User: The target is a tetratricopeptide repeat protein from Nitrososphaerota, and the starting design is a 72-residue minibinder.

Target: MTILVGLFSRTPRELQIKDNIQKFKELKKLVKEKKYTAALKLGTEYLEKNPNHHDVLFIVGGIHYMKNNHETAISYFDRSLEIGSHDLDVLFLKAYSHQKLGENKRVIQCCDKIREIDPKNKAVSELLEQLNS

Starting design: MTPELVYFMLLYREFEKANSGKYDGRYDMDDDDEDELVRSFRFLKENYPNSLQVEAMLELALKNEDFRELLQ

Co-folded model of the target and the binder:
């Protein structure tokens, strides 16, 4: 049967990759539509199968940041940085998460890493000035 | 950092990867997605004109030639 042969033409790995691509597209659509509770659910489920997906870690962490769940956001940002240690977006959100928690030493550590990448970043300079006031 | 800036960062990050050519179409933005990104950029400029955080992030995004062309 031609239809049945077509159904078995893909390997389990190929089906998983296709499913991952489709779910990542759905996650991004939910973010665009600002459906953050649904996006968080889908993103968290995605990470159960793909625990080291750099961008999904960033998205889930960013949603937690927007919900003021700063400890949780930091844990996702830390996992993301284990994969891509020079990601400025992640470092900024981590720094601001620590600022919201009053953890000034951690803010400085993040800012130092950002300055290694972008030595004249104005946002870093402003954040560090706020800690000294 | 305001939620509106975080939202922009999420959209811009997708745009940057879609236009880099490095990701084999895993990062794809259609015209509606690009319109939303532009609206988010303009919202930040209009509502946070004196925020150094917003200024720094938008300045970084404006270094991207594809994004500058999108804003025109």

How does the binder sit?

Advisor: Its first helix lays V6 and L10 on a largely hydrophobic target surface around F58, I59 and M66, while binder R13, E14 and K17 form salt bridges. A loop brings binder Y27 against target F24, the second helix meets target K32, and the third reaches target Y96, A123 and E126. All the structures and binding effects here are computed by a prediction model, with none measured in a laboratory.

User: What happens in the first step, R13F?

Advisor: Binder R13 forms salt bridges with target D55, D87 and D89 and leans on F58. The replacement ranks worse than the start. Phenylalanine rests against target D89 but cannot pair with its charge, which probably explains the loss.

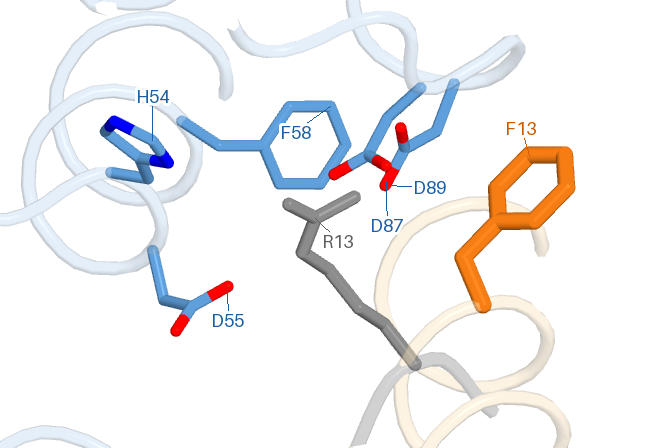
R13F, with the old side chain in gray, the new one in orange, and target residues including D55, F58, D87 and D89 in blue. Here and below, any dashes link polar atoms that lie close in one sampled model; the text follows the consensus of the predictions, so the two can differ.

User: And V6I/R13I/D33F/M57L?

Advisor: Besides R13, this changes binder V6, which touches target G62, Y65, M66 and L93; binder D33, paired with target K32; and binder M57, which grazes target D89 and F92. The combination is computed to be unfavorable. The binder shifts, with I6 keeping target G62 and M66, I13 touching target D55 and F58, and L57 meeting target D89, while F33 finds no steady partner. Lost salt bridges may contribute, but no single replacement can be blamed.

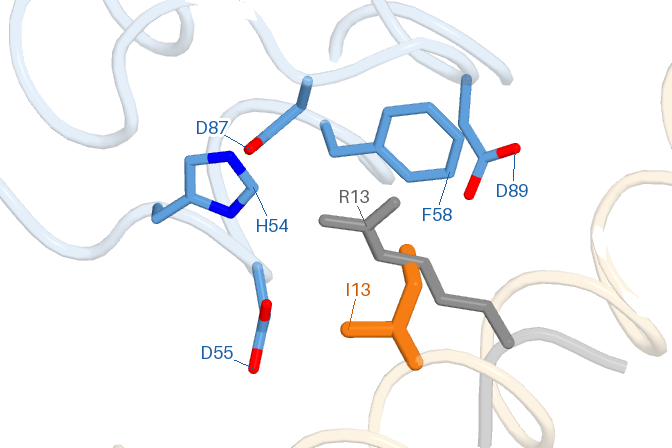
R13I beside target D55, F58, D87 and D89.

User: What about E55R, in the third helix?

Advisor: Binder E55 has no lasting contact with the target. The variant ranks about the same, so the start remains the current lead. Arginine forms a salt bridge with target E126, but binder M1 loses its backbone hydrogen bond to target Y65, and such gains and losses may cancel.

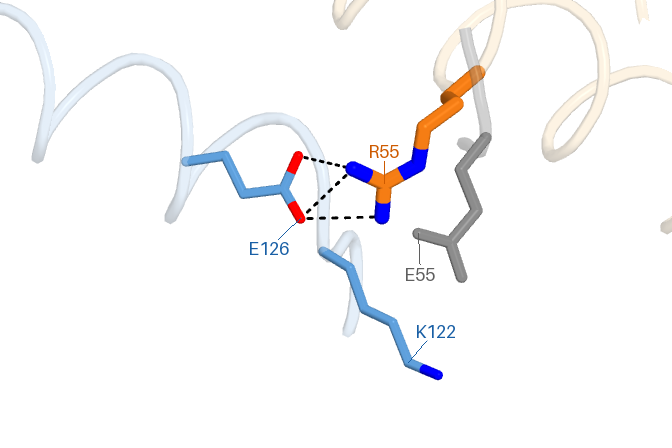
E55R with target K122 and E126.

User: How does P3L fare?

Advisor: Binder P3, early in the first helix, sits against target M66. Predicted binding is essentially unchanged, and the replacement is not kept. Leucine reaches target Y36 as well, while binder M1 leaves target Y65 and L93, so this end of the helix seems to trade one contact for another.

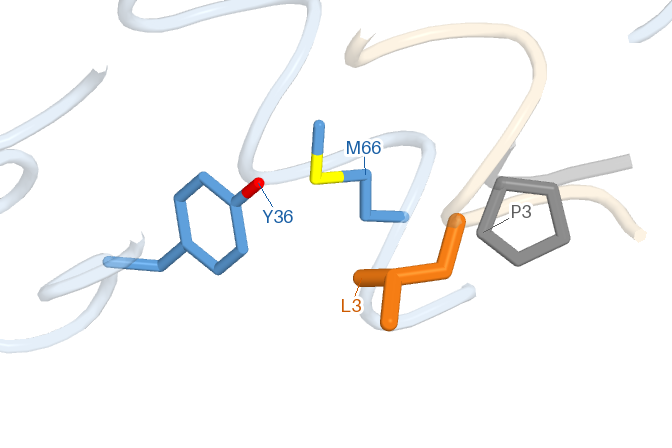
P3L with target Y36 and M66.

User: What does R13S do?

Advisor: It removes the arginine spanning target D55, D87 and D89. The design is predicted to bind more weakly than the current lead. Serine only brushes target F58, D87 and D89, suggesting that a short, neutral polar group cannot stand in for a long, charged one.

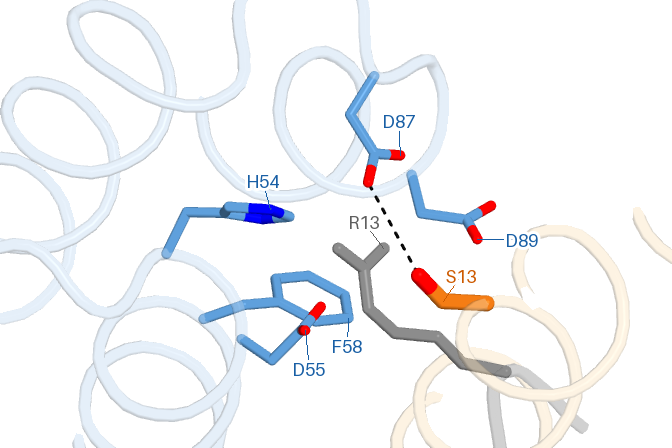
R13S near target D55, F58, D87 and D89.

User: And D33Q, in the second helix?

Advisor: Binder D33 makes a salt bridge with target K32. This step is computed to be neutral, leaving the current lead in place. Glutamine still lies against that lysine, and binder D28 gains a backbone hydrogen bond with target K28. The original charge pair appears either dispensable or compensated.

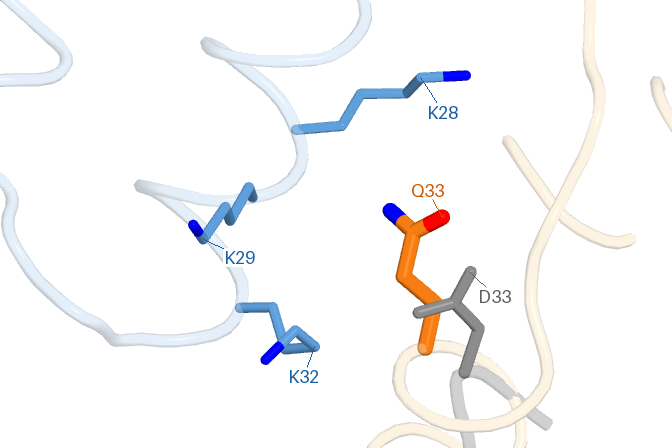
D33Q with target K28, K29 and K32.

User: What comes of L10I/R13I/E36D/E59D?

Advisor: Binder L10 touches target V31, F58 and I59, and binder R13 holds the acidic cluster. Binder E36 lies against target K32, while binder E59 hardly reaches target K122. The set ranks level with the current lead and is not carried forward. In a shifted pose, binder I10 adds target K28, I13 keeps only target F58, and D36 forms a salt bridge with target K32; binder D59 has no steady partner. The other replacements or the shift may offset the missing arginine, so it is not essential in every setting.

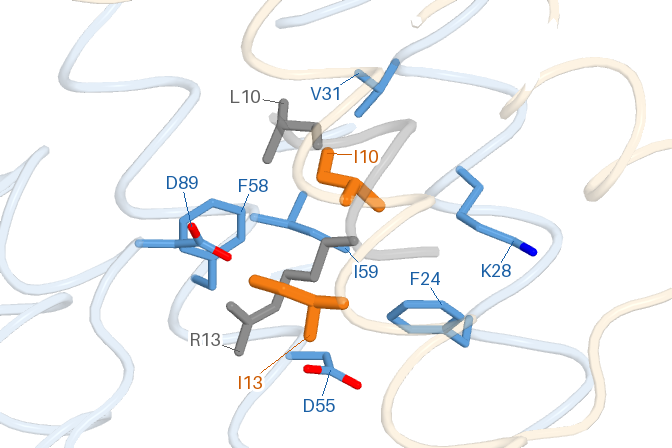
R13I and L10I among target K28, V31, D55, F58, I59 and D89.

User: How about Y27W, in the loop?

Advisor: Binder Y27 rests on target F24 and D55 and hydrogen-bonds to the latter. Tryptophan ranks worse. It touches the same residues without the hydrogen bond, which suggests that the tyrosine hydroxyl matters more here than a larger ring.

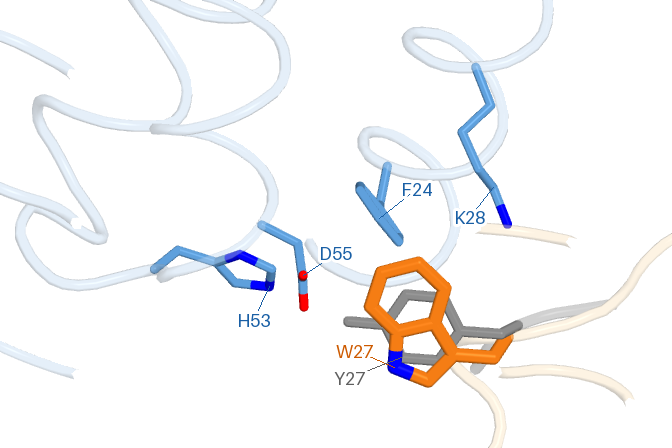
Y27W with target F24, K28, H53 and D55.

User: What is the effect of Y7K?

Advisor: Binder Y7, in the first helix, hydrogen-bonds to the backbone of target K32 and lies along K32 and K34. Lysine is computed to be unfavorable. The model cannot place this variant reliably, so its contacts are unknown, though a positive charge among target lysines is a plausible problem.

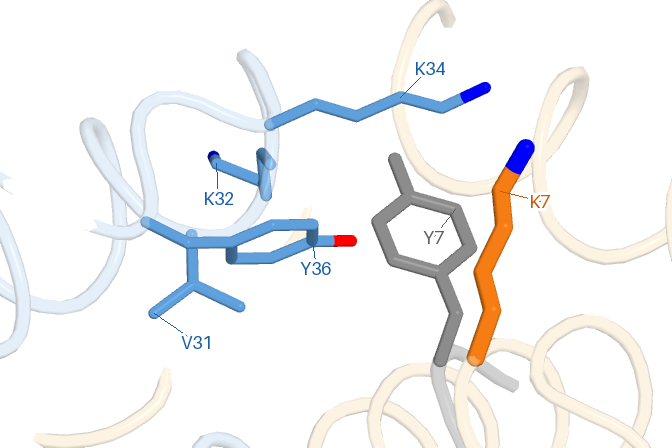
Y7K with target V31, K32, K34 and Y36.

User: And E14K?

Advisor: Binder E14 lies against target K28 in a salt bridge. With the charge reversed, the design is predicted to bind far more weakly. No trustworthy arrangement of the complex emerges, so the explanation is an inference from chemistry: an attraction to target K28 probably becomes a repulsion.

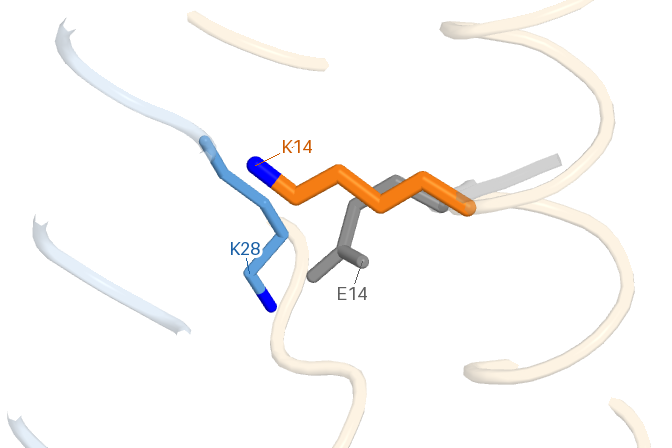
E14K with target K28.

User: Where does R13L come out?

Advisor: The original arginine again pairs with target D55, D87 and D89 beside F58. Leucine ranks worse than the current lead. It contacts target F58 and D87, apparently imitating the arginine's hydrocarbon stem while offering the aspartates no opposite charge.

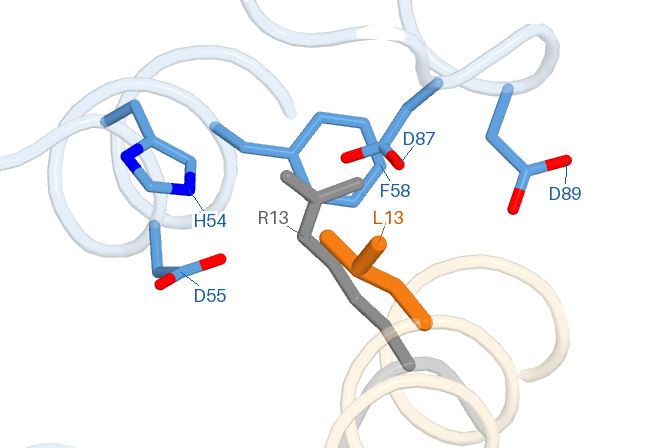
R13L beside target D55, F58, D87 and D89.

User: What about M57Y?

Advisor: Binder M57, in the third helix, makes only glancing contact with target D89 and F92. This step ranks far better and becomes the current lead. Tyrosine settles against target D89 and hydrogen-bonds to it. A rigid ring presenting a hydroxyl to the carboxylate probably anchors the helix, outweighing losses such as the salt bridge between binder R13 and target D55.

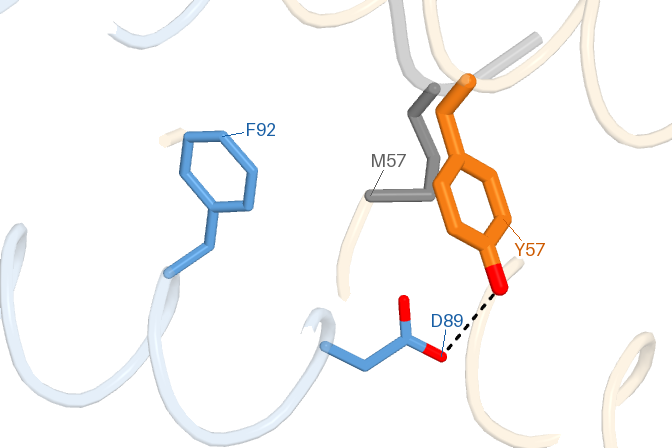
M57Y with target D89 and F92.

User: With M57Y carried forward, what does Y7W do?

Advisor: In the current lead, binder Y7 hydrogen-bonds to the backbone of target K32 and touches K34. The replacement is computed to be strongly unfavorable. Tryptophan meets target V31 and K32 without that hydrogen bond, and binder D33 loses its salt bridge to target K32. The bulkier ring seems unable to reproduce tyrosine's geometry.

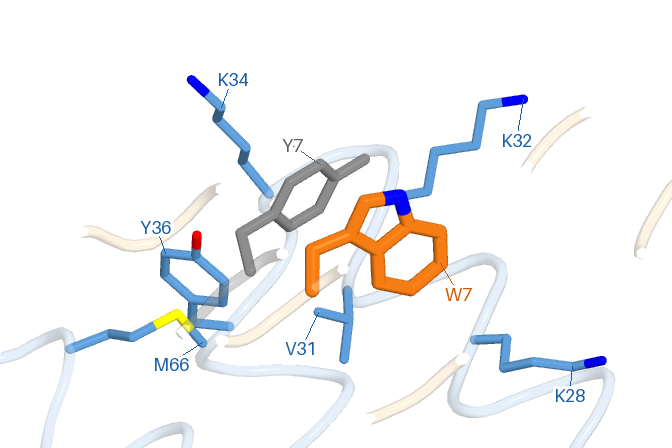
Y7W near target V31, K32, K34 and Y36.

User: And Y7L?

Advisor: It replaces the same tyrosine, with its hold on target K34 and the K32 backbone. This variant ranks far worse than the current lead. Leucine just skims target V31. Together with lysine and tryptophan, it suggests that the position needs both tyrosine's reach and its hydroxyl.

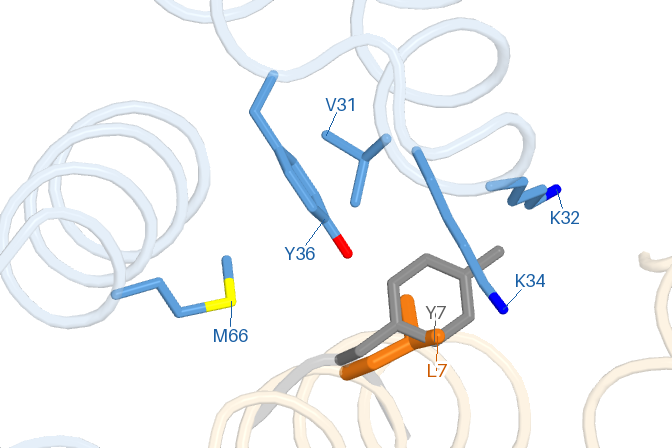
Y7L near target V31, K32, K34 and Y36.

User: How does K17R compare?

Advisor: Binder K17, in the first helix, forms a salt bridge with target D55. The arginine version is predicted to bind more weakly. It keeps that bridge, so the local contacts do not explain the result. Binder R13 and Y57 both sit less closely against target D89, which may point to an indirect cost.

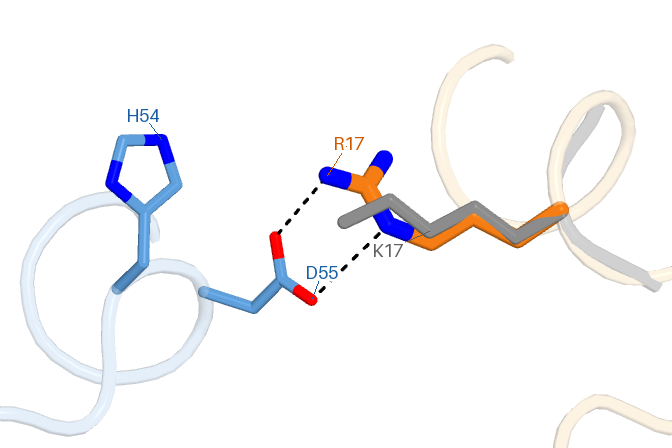
K17R with target H54 and D55.

User: What happens with L10F?

Advisor: Binder L10 nestles among target V31, F58 and I59. Phenylalanine ranks better and joins M57Y in the current lead. It keeps those contacts and extends to target G62, I63 and M66. The ring probably fills this hydrophobic hollow more completely, using the room left by glycine's lack of a side chain.

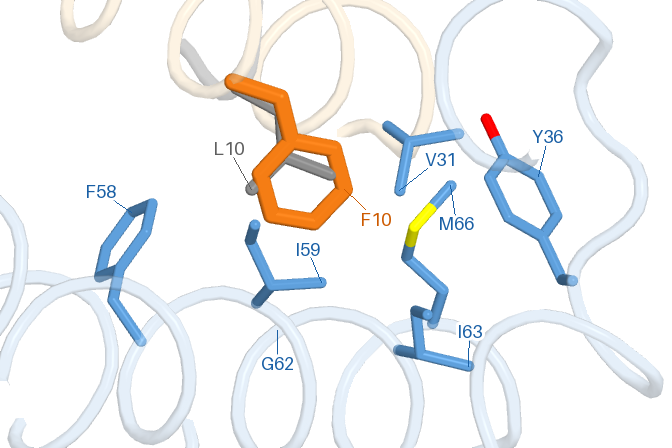
L10F among target V31, F58, I59, G62, I63 and M66.

User: And M9A/E16R/R26Y/L60Y?

Advisor: In the binder's first helix, M9 touches target F58, D89 and L93, while E16 has no regular partner. Binder R26, in the loop, makes a backbone hydrogen bond with target K28, and binder L60, in the third helix, grazes target L88, D118 and N121. The combination is predicted to bind more tightly and becomes the current lead.

Binder A9 retains only a faint contact with target F58, and binder R16 forms a salt bridge with target D89. Binder Y26 keeps the backbone bond, rests on target F24 and hydrogen-bonds to H53. Binder Y60 lies against target L88, D89 and F92, with a hydrogen bond to D89. Fuller pairing around that aspartate and added aromatic contact are plausible reasons, but no variant separates the replacements' effects.

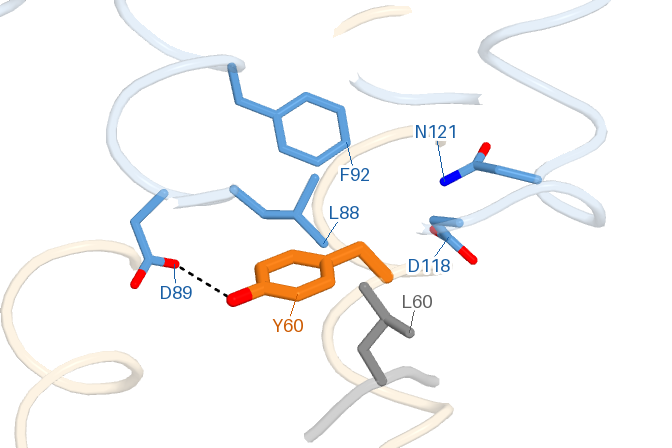
L60Y with target L88, D89, F92, D118 and N121.

User: What does A56Y do?

Advisor: Binder A56, in the third helix, touches target A123 and makes a backbone hydrogen bond with N121. Tyrosine is computed to be unfavorable. It contacts both residues, but the hydrogen bond disappears, as does the salt bridge from binder R16 to target D89. A large ring may disturb the helix's close approach to the target.

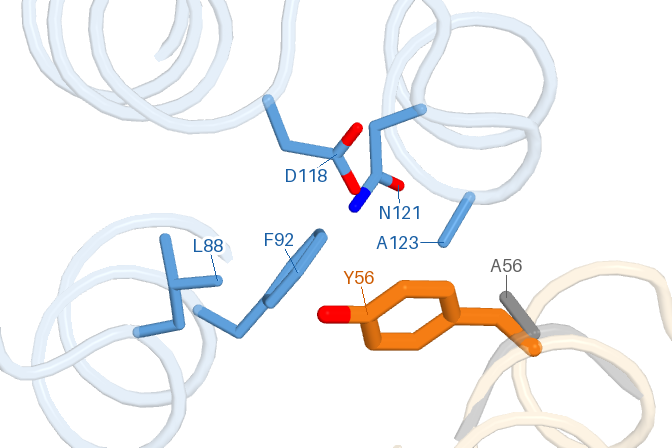
A56Y, with the old binder laid onto the new pose, near target F92, D118, N121 and A123.

User: Which design is best overall, and what does this target want?

Advisor: The best carries M9A/L10F/E16R/R26Y/M57Y/L60Y. It ranks far better than the start, and its interface is modelled with confidence.

Final design: MTPELVYFAFLYREFRKANSGKYDGYYDMDDDDEDELVRSFRFLKENYPNSLQVEAYLEYALKNEDFRELLQ

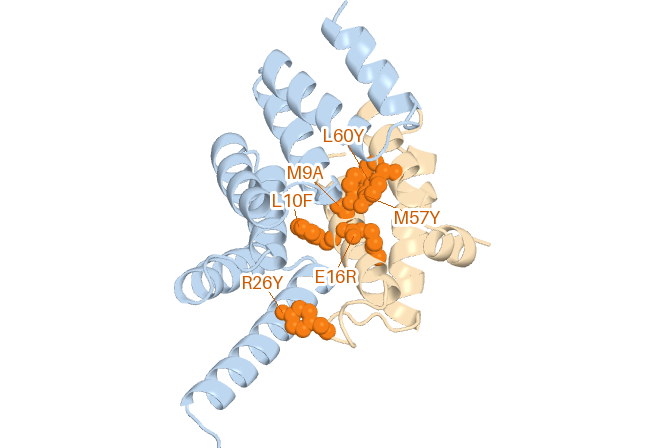
The whole final complex, with the target in pale blue, the binder in pale orange and the side chains that differ from the start as orange spheres.

The predictions favor positive charges and hydrogen-bond donors facing target D55, D87 and D89. On the binder, that means arginine at 13, lysine at 17, and tyrosines at 27 and 57, with Y57 giving the largest predicted gain. They also favor phenylalanine at binder position 10 for the hydrophobic hollow, tyrosine at 7 for the backbone of target K32, and glutamate at 14 opposite target K28. Binder A9, R16, Y26 and Y60 are supported only as a group, and the single replacements at 3, 33 and 55 make little difference.

The predictions argue against reversing the charge at binder position 14, making 13 neutral on its own, or placing a bulky ring at 56. Even conservative replacements such as Y7W, Y27W and K17R rank worse, so these polar contacts appear to need the right shape as well as the right chemistry.